User: The target is a Vps4 oligomerisation C-terminal domain-containing protein from Bilateria, possibly a single domain of it.

Target sequence: MNARKDMFRLDVGRNNNNLTDNDYKILAEKTEGYSGYDINILVKDALMQPVRRVQSATHFKYVSGPSRTDPSVMVHDLLTPCSPGDRGAVAMSWLDVPGDKLAEPILTMQDMLRSLATVKPTVNKADLTKLEAFKNDFGQEG

Starting binder: PDFLERILAILLELREEARARRRRHRARAGPGSPEDAATDAMIDETLRRLNRDIDEVQRLIDERNQ

The predicted pose of the binder on its target:
């Protein structure tokens, strides 16, 4: 548990993120039996989520955040992807956003949970035993 | 460097680690072992996924720089 929590903290912490200690605890609970290798793959897949949301966005809105040129300064004119129905949504693509005005994409717990739902773990011996027990409960094999 | 370049750097580091893991595994794997073959296939799948994501991020960097 604490080892997996620390693995998530290390891998995620290389990126701008808003995960809390409680989020890391939940991730560790949901990844019982995952290797450090499986955690690396999971985090890498989750990192692609904010990239794809920026690339595919049809609308952006203004948000406050650290300046891209001086992170110690808060500015209020950064743009972030949003839904068309969000208050203040402006139709544009990420290519229309000046590079220093694109809000730093943030890896979120929702991105991590989406990755968990879609990325299959590579199993080790302990995980194979759990998978076999699950299959037996549904009558796959006795 | 912007967020795309940071993510590319992370992906490249993970690819090098996966390549190192493949080298170590292949140096120790026994011929005909189903368990060793499964591990090898898993590492190769990881490398395929990393290469695809690296290519995707690189294409986005190139598009931005047009």

Reply: All structures and binding effects here are computed predictions, not experimental measurements.

User: What does F3L do to the starting binder?

Reply: Predicted affinity decreases sharply. F3, in the binder's first helix, rests against target V51, V54, L102 and P105, whereas the leucine variant cannot be placed reliably. The patch may need a broad aromatic ring. The starting binder remains the template, meaning the best design so far, on which each step builds.

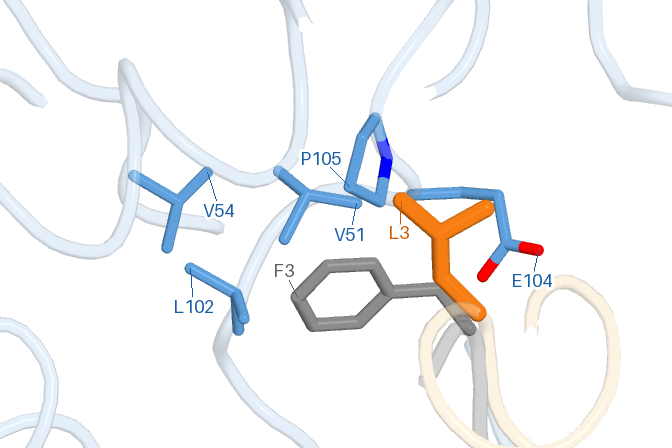
F3L overlaid on the earlier pose, with the old side chain gray, the new one orange, and target residues including V51, L102 and P105 blue. Dashes in these pictures mark polar contacts in a single prediction; the discussion ignores those that don't recur across predictions.

User: And E63P, in the second helix?

Reply: The modelled interaction gets much weaker, so E63 stays. It touches target L95, and with proline there is no dependable pose. Proline lacks a backbone amide hydrogen and probably disturbs the end of this helix.

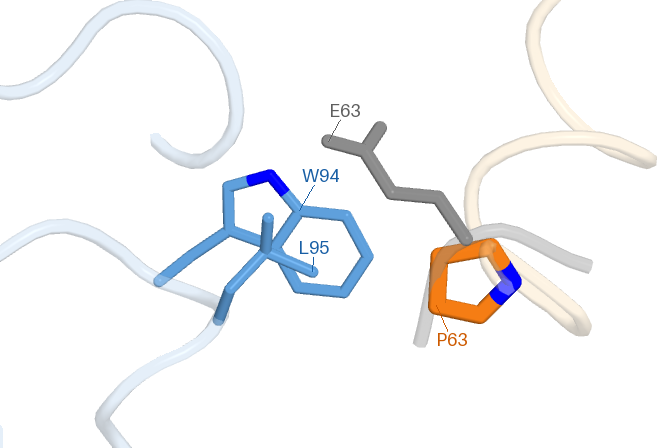
E63P beside target W94 and L95.

User: How does T46S fare?

Reply: It is predicted to diminish binding and is dropped. T46, midway along the binder's second helix, hydrogen-bonds to target Y37 and leans on I41. The serine variant's placement is uncertain. Serine retains a hydroxyl, so the missing methyl group may matter for packing.

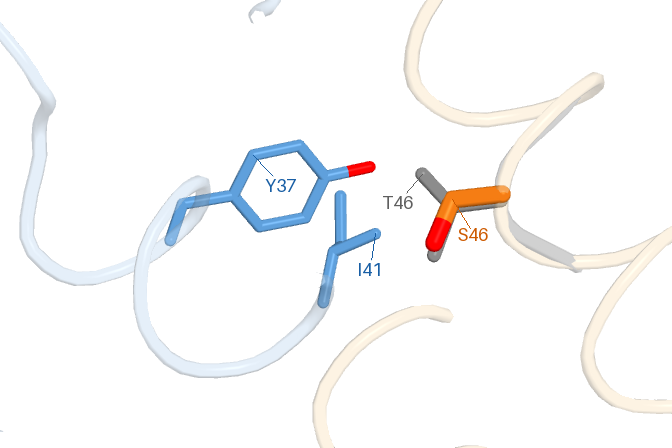
T46S overlaid on the earlier pose, near target Y37 and I41.

User: What about L11E, in the first helix?

Reply: Predicted affinity increases greatly, and this variant becomes the template. Both side chains lie against target K44. Elsewhere, binder L4 gains contact with target V51, binder I10 with target K44, and binder L14 adds a backbone hydrogen bond with target Y37. Glutamate may suit the nearby positive lysine, but no salt bridge appears, so the local contact does not explain the size of the gain.

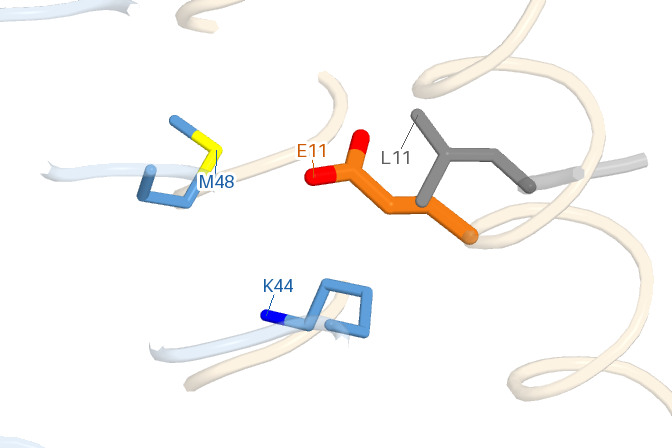
L11E with target K44 and M48.

User: What happens with F3Y/R21Y/T46H/L50I?

Reply: The modelled interaction gets stronger, and all four edits join the template. Binder Y3 keeps a ring against target V51 and P105, trades L102 for E104, and hydrogen-bonds to the V51 backbone. Binder T46 only grazes target Y37 and I41 in the previous template, while H46 packs against both and hydrogen-bonds to Y37 and the target's K120 backbone.

Binder Y21, in the first helix, meets target Y37 as arginine does, and I50, in the second, has less contact with target I41 than leucine. Binder E17 also gains a hydrogen bond to target N40, while E11 leaves target K44. The added hydrogen bonds plausibly help, but no single edit can take the credit.

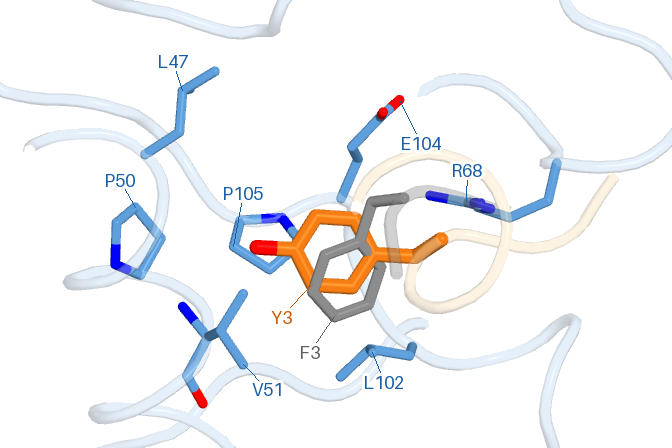
F3Y among target residues including V51, E104 and P105.

User: Where does E11L/M42Q/D53N/E63L lead?

Reply: Predicted affinity is essentially unchanged, and the template stays. Binder E11 now rests on target M48, which L11 only brushes. Binder Q42 keeps methionine's contacts with target K120 and T122, and L63 still meets target L95. Binder D53 forms a salt bridge with target R52 but sits near the like-charged D45, whereas N53 hydrogen-bonds to both. Restoring L11 brings no net cost here, so either the other edits compensate or glutamate matters less in this template.

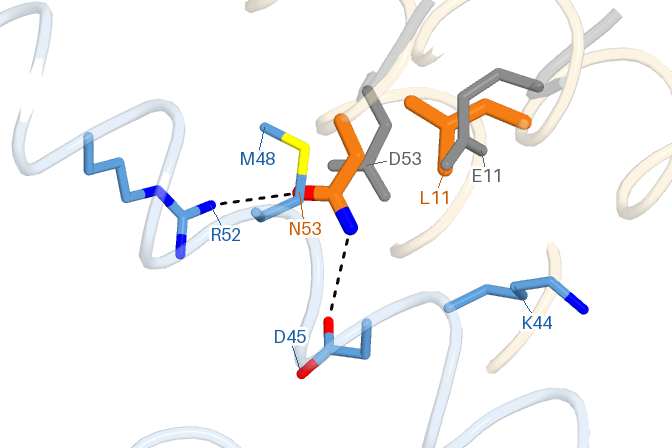
D53N and E11L with target K44, D45, M48 and R52.

User: And L14D/A38I/M42L/I50F?

Reply: This is expected to be a much weaker binder, and it is set aside. Binder L14, in the first helix, covers target N40, I41 and K44, while D14 keeps only K44, adding a salt bridge. Binder I38 loses alanine's contact with target V123, L42 preserves methionine's partners, and F50 reaches target I41. Lost packing may outweigh the new charge pair, though the edits' effects cannot be separated.

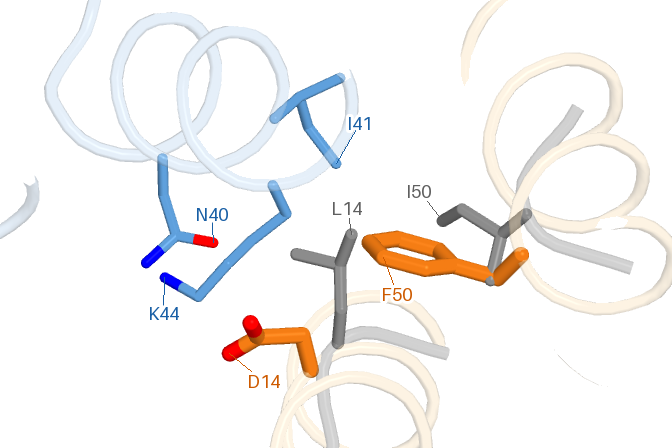
L14D and I50F near target N40, I41 and K44.

User: What does H46I do alone?

Reply: Predicted affinity decreases steeply, so H46 is retained. Isoleucine's side chain cannot make histidine's hydrogen bonds to target Y37 and the K120 backbone, and the variant has no trustworthy pose. Together with the serine result, this suggests the site needs both bulk and polarity.

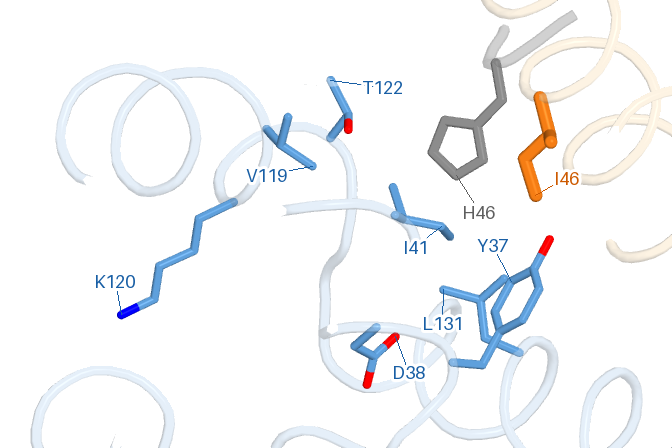
H46I amid target residues including Y37, I41 and K120.

User: How about A38W?

Reply: The modelled interaction is about as strong as before, and A38 stays. Alanine touches target V123 from the second helix. Tryptophan instead reaches target L131 and hydrogen-bonds to the P121 backbone. There seems to be room for a large ring, but different contacts need not bring a net benefit.

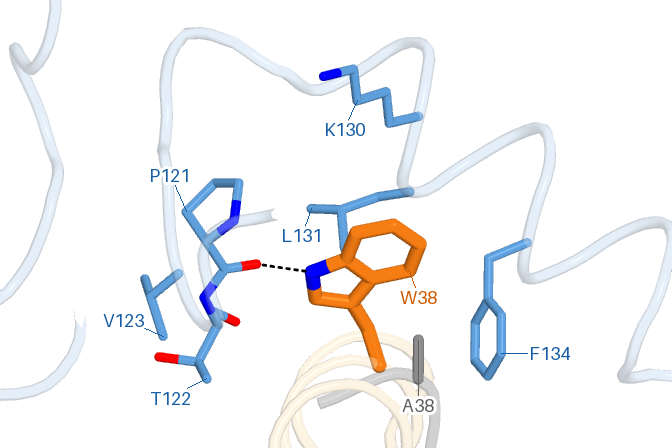
A38W with target residues including P121, V123 and L131.

User: What is the effect of D53M?

Reply: It is predicted to diminish binding severely and is not kept. Binder D53 lies against target M48 and pairs with R52, and with methionine the pose becomes unreliable. Since asparagine is tolerated in a combined step, a polar partner for R52 may matter more than the charge itself.

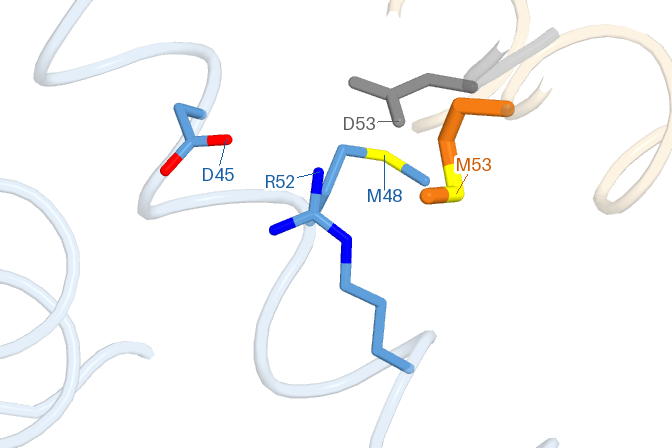
D53M beside target D45, M48 and R52.

User: And L4F/L14Y/E35K/E56Q?

Reply: The modelled interaction gets weaker, leaving the template as it is. Binder position 4 moves from target W94 to L102, and Y14 loses leucine's contact with target I41. Binder K35 exchanges contact with target L128 for a salt bridge to D127. Binder Q56 replaces a salt bridge to target R52 with hydrogen bonds to R52 and Q55. Binder R6 also loses its hydrogen bond to target N15. Any of these changes could contribute.

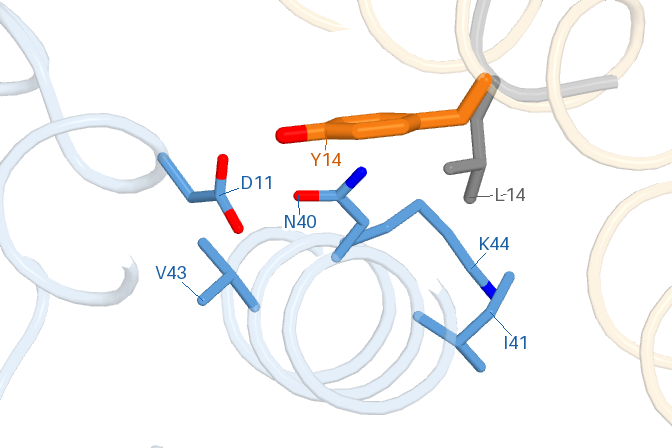
L14Y near target residues including N40, I41 and K44.

User: What comes of Y3V/R6Y/Y21M/R64V?

Reply: Predicted affinity decreases greatly, and none of these edits is kept. The binder shifts, with V3 meeting target W94 and G99 instead of the V51 patch. Binder Y6 gives up arginine's links to target N15 and E104 and settles against R68, L102 and P105. Binder M21 leaves target Y37 for N40, I41 and K44, while V64 loses arginine's contact with target W94. Removing several anchors together probably lets the binder slip.

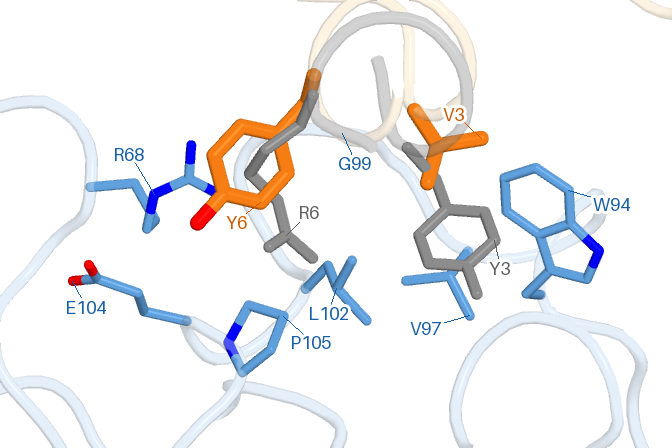
Y3V and R6Y, with the old binder overlaid on the new pose, near target R68, W94, G99, L102 and P105.

User: What about R49F?

Reply: A far weaker binder is expected, so R49 remains. From the second helix, this arginine forms a salt bridge with target D45, hydrogen-bonds to the T118 backbone and touches V119. Phenylalanine can supply neither polar interaction, which may be why no convincing pose emerges.

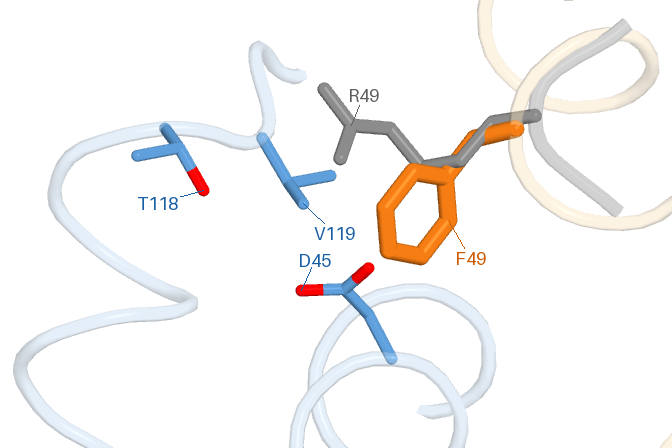
R49F overlaid on the earlier pose, with target D45, T118 and V119.

User: And A18Y/T39Y/I43L/R49F?

Reply: The modelled interaction gets much weaker, and the template holds. In the template, binder A18 touches target Y37, T39 engages target T122 and V123, and I43 skims target Y37 and T122. The variant's contacts are too uncertain to describe. R49F is very damaging alone, so this step says little about the other three edits.

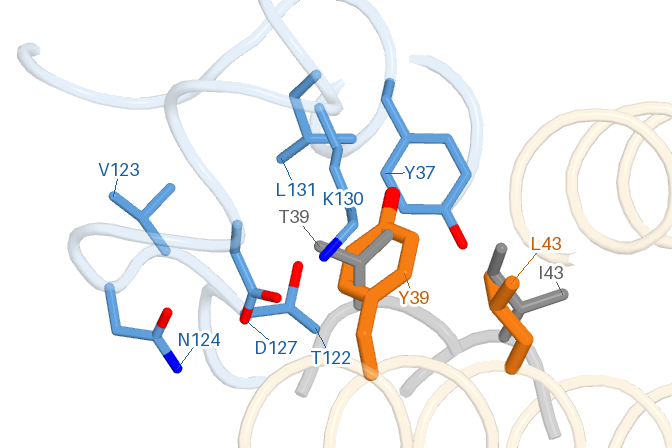
T39Y and I43L near target residues including Y37, T122 and V123.

User: How does T39N compare?

Reply: Predicted affinity stays about level, and T39 is kept. Both residues rest on target T122 and hydrogen-bond to the V123 backbone, so either small polar side chain appears to serve.

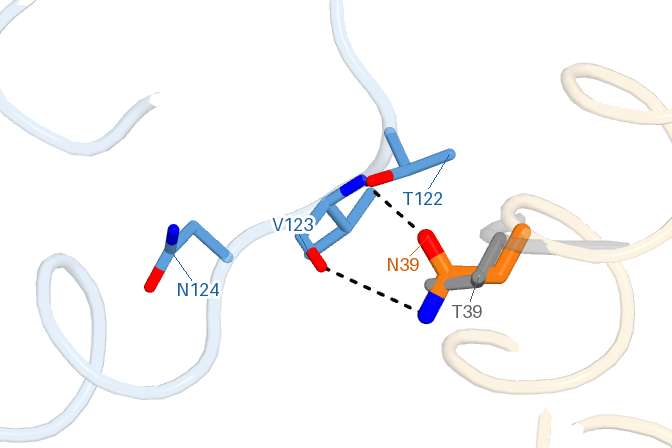
T39N with target T122, V123 and N124.

User: What does Y21L do?

Reply: It is predicted to diminish binding substantially, so Y21 stays. Both side chains contact target Y37, so the contacts alone do not explain the loss. A flat ring may fit that tyrosine better than branched leucine does.

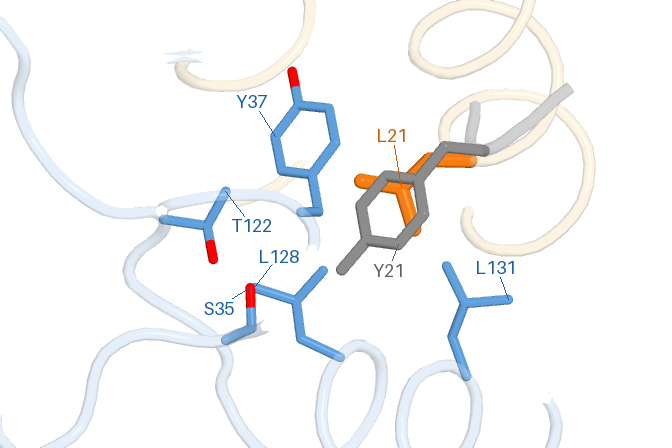
Y21L with target residues including S35, Y37 and L128.

User: Which design is best overall?

Reply: The template carrying F3Y/L11E/R21Y/T46H/L50I. It is expected to be a much stronger binder than the start, and its interface is predicted with confidence.

Its sequence: PDYLERILAIELELREEARAYRRRHRARAGPGSPEDAATDAMIDEHLRRINRDIDEVQRLIDERNQ

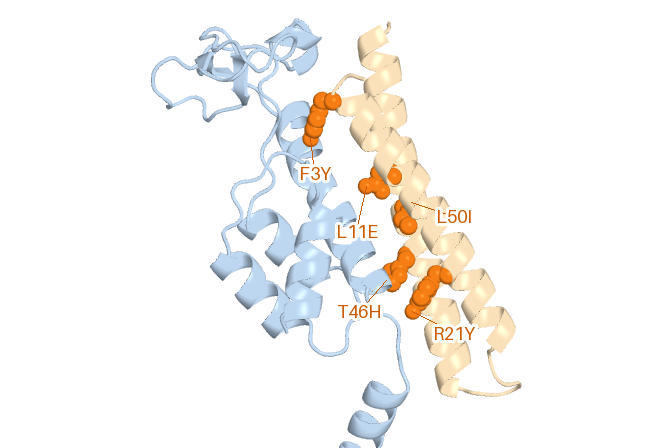
The whole complex, with the target pale blue, the binder pale orange and side chains that differ from the start as orange spheres.

User: What does this target want from a binder?

Reply: On the binder's first helix, the predictions favor an aromatic residue at position 3 against target V51 and P105, and tyrosine at 21 against target Y37. Glutamate at 11 helps greatly in the starting design, though its value may depend on context. Combined steps give less direct support for R6 beside target E104 and L14 across target N40, I41 and K44.

On the second helix, they favor polar side chains with specific partners: histidine at 46 for target Y37 and the K120 backbone, arginine at 49 for target D45, and aspartate, or perhaps asparagine, at 53 for target R52. There is some latitude for tryptophan at 38 and asparagine at 39.

They disfavor leucine at 3 or 21, serine or isoleucine at 46, hydrophobic replacements at 49 or 53, and proline at 63.